A lysine stands among the hydrophobic side chains of a mostly helical site on the target, a DUF2384 domain-containing protein from Alteromonadales. A 67-residue minibinder lays two helices across this site and meets the lysine with several polar groups. The structures and outcomes described here come from prediction, so every effect on binding is a plausible estimate and none has been measured.

Target sequence: MKQELSKSNRVAFETFFKIMETWAVPQDTQLILLGNLPLSNFLNAKKGKFTEINLDVIRKIACLIGIYKFLRILFHSKTQADTWIHRPNKAFENLSALEFMLKDDKKNIDQVYIYLRAQLV

Starting binder: MSNPYANMEGLTPEERKELRKILRLIKRFQRYLKKEIEKHGISGELKKILEENEAYDDGIFPDDDEE

The two are predicted to dock like this:
């Protein structure tokens, strides 16, 4: 279980970091999105050395991947898709989706995911 | 109906390269996660999220999954 999840875990973090780069999300914000992951564990994940798994962290990454994909479907323009996370939105108390997620990473990442998914149907 | 991943013609070469890279990573993650879920009986939220994400995958990934 550890070794197999370690491969999935590495790809999950590599994907997460690419999305964070695309959305221009600061490192301090990235730590909060991952449930306030300790800095040392975060830096090891960036080096590809993080092998211990927290399934809640993987679930959050899976939600963020879904958000990224839904944005690519919803917005024809790369710029519109990649900057959406920073735009204030009435559905999120006039916060950006990113600010909203930071307010309560345990609940609000899921709520942004659900919001965007509902736009597809 | 339109799938912006399937239409890369409006992107710069650099944008196309980055999009392909992210999509390959996403495809690989979903494959690994699906295998882990099946092998280890992982259920609940992760399985649900994977299934929901995959519902919109028709035709969006690059054709290089032979590896």

That lysine, target Lys69, hydrogen-bonds to binder Gln30 and the backbone of binder Asn53, and forms a salt bridge with binder Asp57. Each trial mutates the incumbent, the best binder so far, and its mutations are carried forward only if it scores above that design.

The first trial, Ile22Gln, scores far below the starting design. In the first helix, Ile22 rests against target Lys18 and Tyr68, whereas the glutamine variant cannot be placed reliably. A polar amide probably suits this spot beside an aromatic ring poorly.

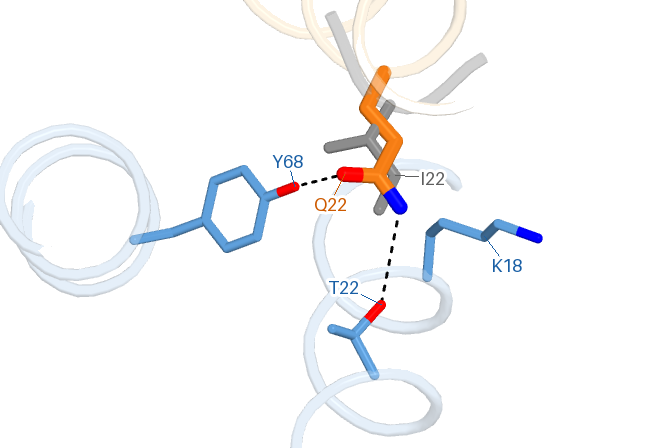
Ile22Gln beside target Lys18, Thr22 and Tyr68, with the old side chain gray, the new one orange and target residues blue. In every panel, a dashed line is a polar contact in that particular model; a bond that most other predictions lack is treated as absent in the text.

Glu36Thr + Tyr56Asn scores below the incumbent. Binder Glu36 lies against target Leu5, and Tyr56, in the second helix, covers target Phe70, Ile73 and Leu120. Both shorter replacements only graze those partners. Uncovering the hydrophobic patch is a likely cost, though the two effects cannot be separated.

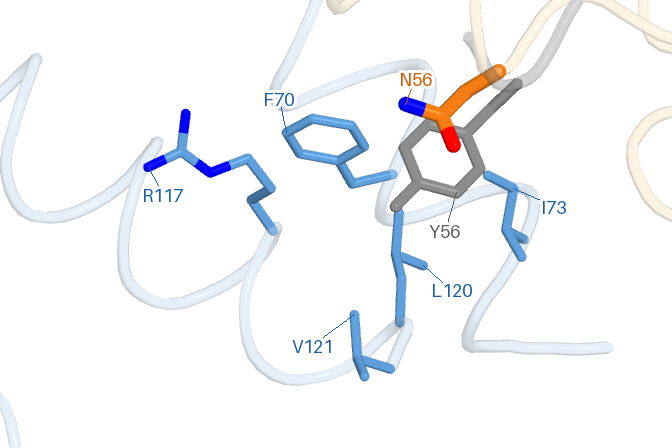
Tyr56Asn with target Phe70, Ile73 and Leu120.

With Pro4Arg + Ile60Phe, the binder scores above the incumbent and replaces it. Both positions lie in loops. Arg4 gives up the proline's contact with target Ile73 and finds no lasting partner. Where Ile60 just brushed target Lys69, Phe60 lies against Lys69, Arg72 and Ile73, and the backbone of binder Asn7 gains a hydrogen bond to Arg72. The broad ring plausibly helps, but the gain belongs to the pair.

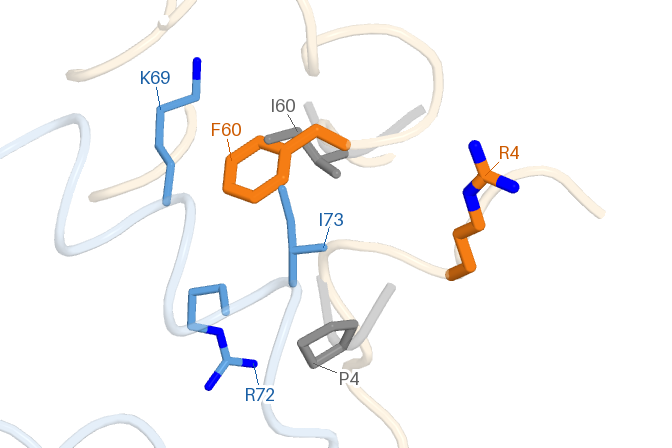
Pro4Arg + Ile60Phe near target Lys69, Arg72 and Ile73, with the old binder laid onto the new pose.

Asn53Lys + Ala55Asn, in the second helix, scores far below the new incumbent. Besides its backbone bond to target Lys69, Asn53 hydrogen-bonds to target Tyr113 and the backbone of Ala62, while binder Ala55 has no regular partner. The variant has no dependable pose, perhaps because a long, charged side chain is hard to accommodate at position 53.

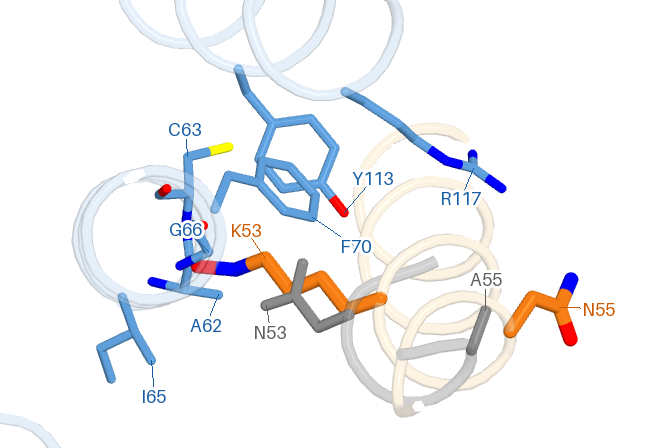
Asn53Lys + Ala55Asn with target Ala62, Gly66, Tyr113 and Arg117.

Next comes Leu46Ile + Phe60Ile, which scores far below the incumbent. In the second helix, residue 46 keeps target Arg59 but trades Ile58 for Leu55. Residue 60 retains only target Ile73, and the bond from binder Asn7 to target Arg72 disappears. The altered branching, the missing ring or both could be responsible.

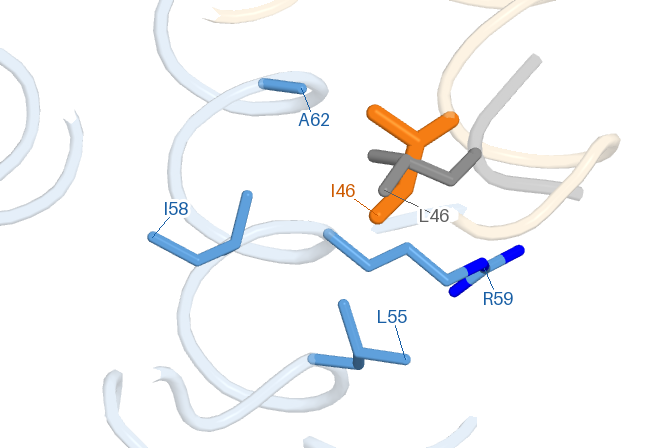
Leu46Ile among target Leu55, Ile58, Arg59 and Ala62.

Tyr56His scores about level with the incumbent. Histidine keeps the tyrosine's contacts with target Phe70 and Leu120 but leaves Arg117, which gains a salt bridge to binder Glu52. Although some contacts lapse elsewhere, a smaller aromatic ring seems sufficient here.

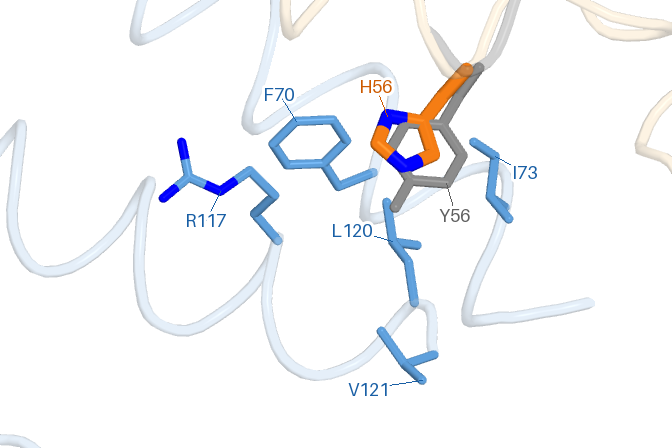
Tyr56His facing target Phe70, Arg117 and Leu120.

Tyr5Lys leaves the score essentially unchanged. This loop tyrosine only skims target Arg72, and lysine skims Arg72 and Ile73, so there is apparently little to lose or gain.

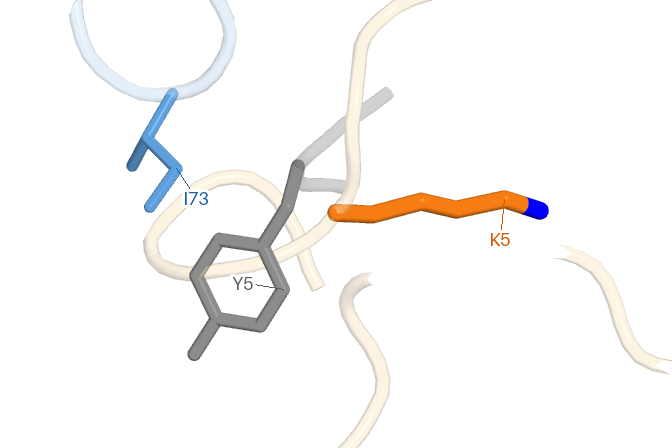
Tyr5Lys near target Ile73.

Tyr32Val, in the first helix, scores on a par with the incumbent. Valine still meets target Lys7 and Ser8 but no longer reaches Val11. New hydrogen bonds from binder Glu36 to target Ser8 and the Lys7 backbone may make up the difference.

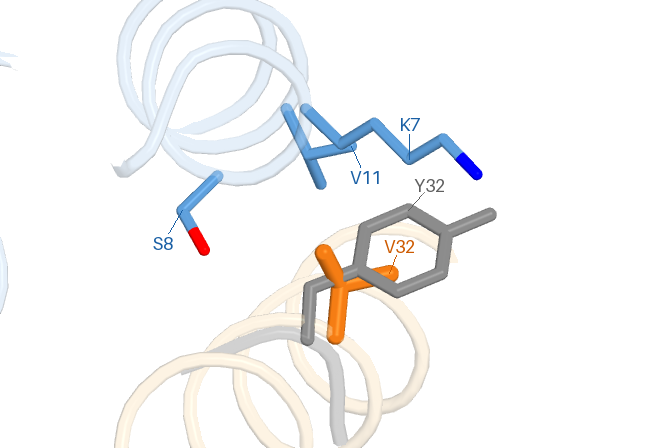
Tyr32Val beside target Lys7, Ser8 and Val11.

The pair Leu25Gln + Glu36Lys scores far below the incumbent. Leu25 sits against target Glu14 and Thr15, and Glu36 against target Leu5, but neither replacement holds a contact. The binder shifts, losing interactions that include the salt bridge from its Glu18 to target Lys18. Removing the acidic side chain near target Glu4 might ease repulsion, but lost packing along the first helix seems to outweigh any relief.

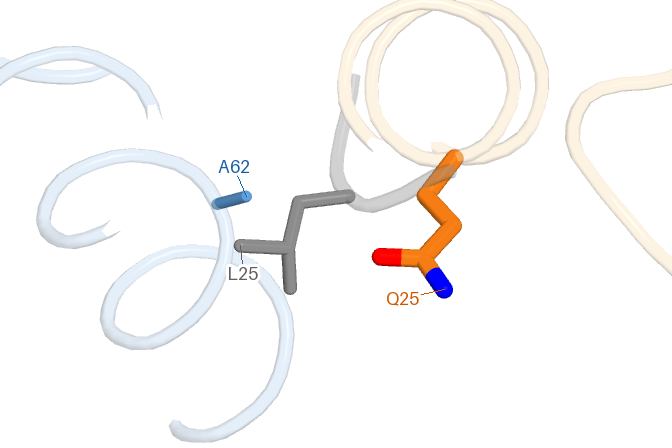
Leu25Gln and target Ala62, with the old binder laid onto the new pose.

Asn53Ala + Tyr56Gly scores far below the incumbent. Alanine loses the asparagine's hydrogen bonds and scarcely reaches target Lys69, glycine leaves target Phe70, Arg117 and Leu120, and the pose moves. Together they probably strip too much surface from the second helix, which glycine may also loosen.

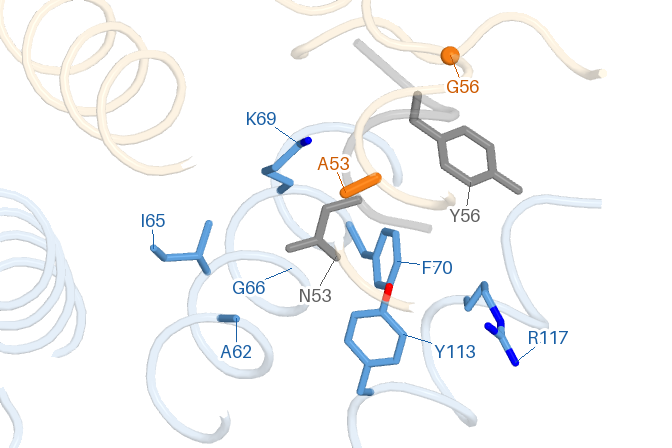
Asn53Ala + Tyr56Gly with target Ala62, Lys69, Phe70 and Tyr113.

On its own, Leu46Tyr scores far below the incumbent. Tyrosine keeps the leucine's partners, target Ile58 and Arg59, and adds Leu55, but binder Ile49 parts from target Tyr113. The contacts hardly explain so large a drop, although the bulky ring may disturb how the helix sits.

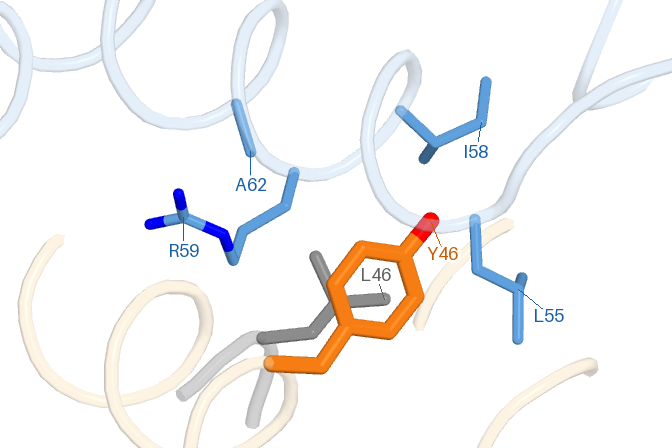
Leu46Tyr among target Leu55, Ile58, Arg59 and Ala62.

Gln30Ile, in the first helix, scores far below the incumbent. Isoleucine cannot accept the hydrogen bond that glutamine takes from target Lys69, and binder Asn53 also loses its bond to the backbone of target Ala62. The lysine's charged tip appears to need a polar partner here.

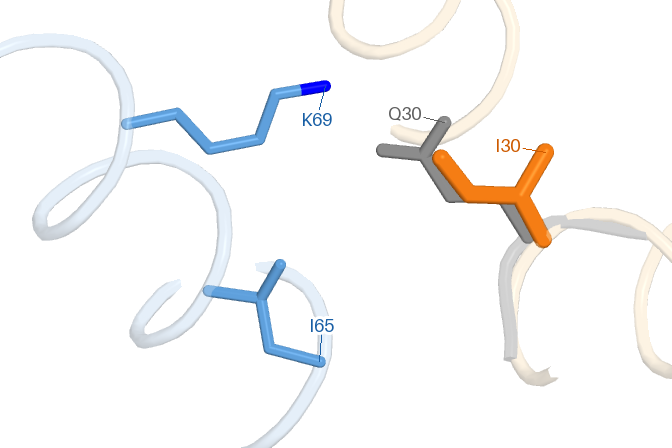
Gln30Ile beside target Ile65 and Lys69.

Asn53Leu scores above the incumbent and is carried forward. Leucine keeps the backbone hydrogen bond to target Lys69 while giving up the bonds to Ala62 and Tyr113. Elsewhere, binder Glu52 gains a salt bridge to target Arg117, and binder Leu25 gains a backbone bond to target Thr15 and contact with Lys18, though some other packing is lost. A sizable neutral side chain may fit this space while costing less to remove from water than an amide, but the visible gains all lie at other positions.

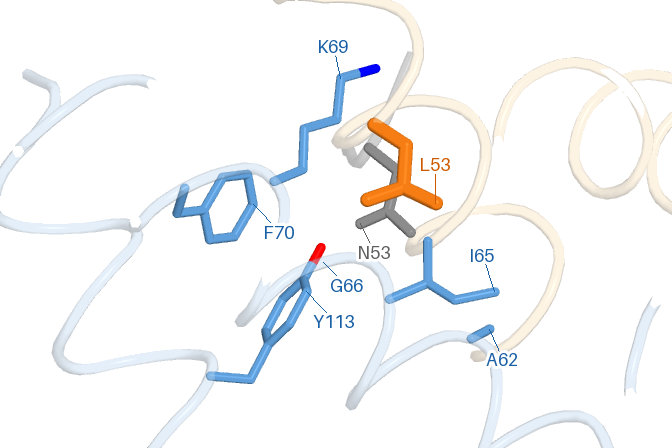
Asn53Leu with target Ala62, Gly66, Lys69 and Tyr113.

Against this incumbent, Arg4Ser + Leu53Glu scores far below. Arg4 only brushes target Ile73 and Leu120, while Leu53 holds the backbone bond to target Lys69, and the variant yields no trustworthy pose. Charge at position 53 is the likelier cause, as with lysine earlier, although neither charged residue is tried alone.

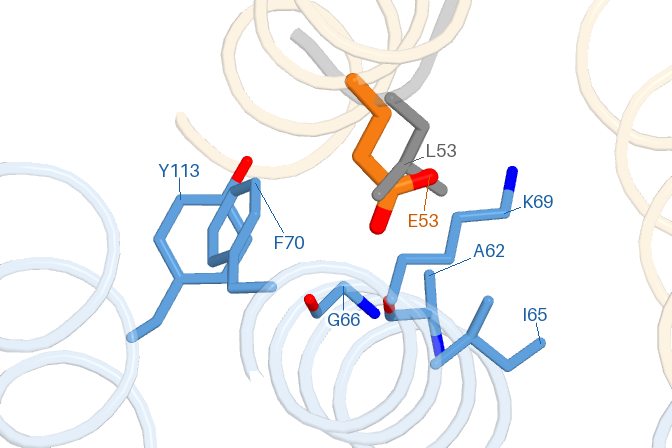
Leu53Glu with target Ala62, Gly66, Lys69 and Tyr113.

Glu36Asp + Ala55Glu scores about the same as the incumbent. Residue 36 exchanges contact with target Leu5 for a hydrogen bond to Ser8, and the previously unengaged residue 55 forms a salt bridge with target Arg117. Competition from water may limit the value of these bonds, and losses at target Ile19 and Thr15 may offset them.

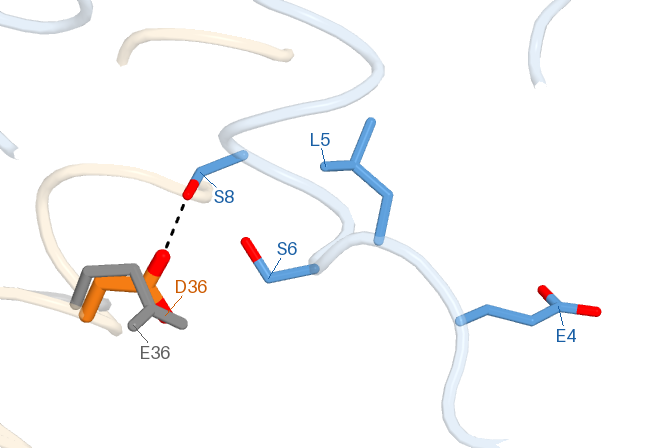
Glu36Asp near target Glu4, Leu5 and Ser8.

Tyr32Phe scores roughly even with the incumbent. Either ring lies against target Ser8 and Val11, which suggests that the hydroxyl is dispensable. Binder Glu15 loses contact with target Lys78 at no evident cost.

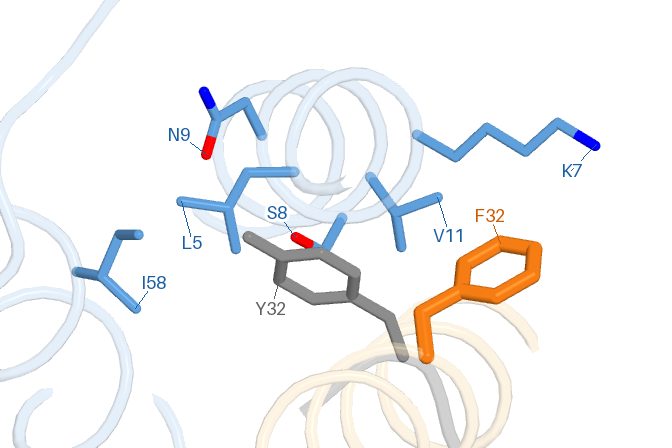
Tyr32Phe beside target Lys7, Ser8 and Val11.

The best design overall carries Pro4Arg + Asn53Leu + Ile60Phe. It scores far above the starting binder, and its interface is predicted with confidence.

Final binder: MSNRYANMEGLTPEERKELRKILRLIKRFQRYLKKEIEKHGISGELKKILEELEAYDDGFFPDDDEE

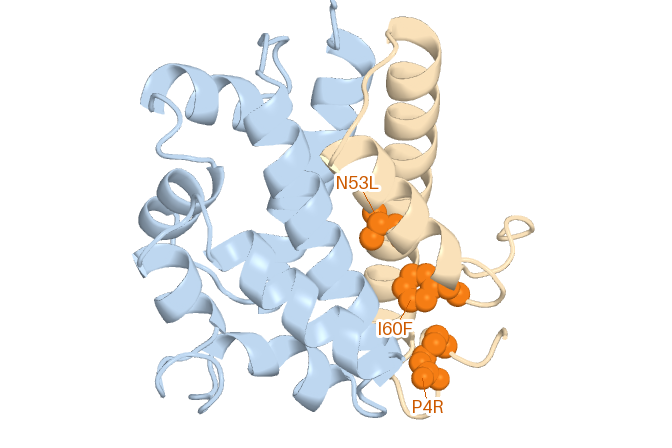
The final complex, with the target pale blue, the binder pale orange and the side chains that differ from the start as orange spheres.

The predictions favor a binder that combines well-fitted hydrophobic side chains with polar partners for target Lys69. On the binder, that means isoleucine at 22 against target Tyr68, a hydrogen-bond acceptor such as glutamine at 30, leucine at 46 against target Ile58 and Arg59, and leucine in preference to asparagine at 53. Paired mutations suggest, less firmly, leucine at 25, an aromatic ring at 56 and phenylalanine at 60. Binder Ile26, Phe29 and Ile49 supply further packing, and Glu45, Glu52 and Asp57 pair with target Arg59, Arg117 and Lys69, although no trial tests these binder positions.

Binder positions 5, 32, 36 and 55 accept some substitutions with little change in predicted binding. The changes to avoid are a polar side chain at 22, a nonpolar one at 30, a bulky ring at 46 and, probably, either charge at 53 or the trimming of 53 and 56 together.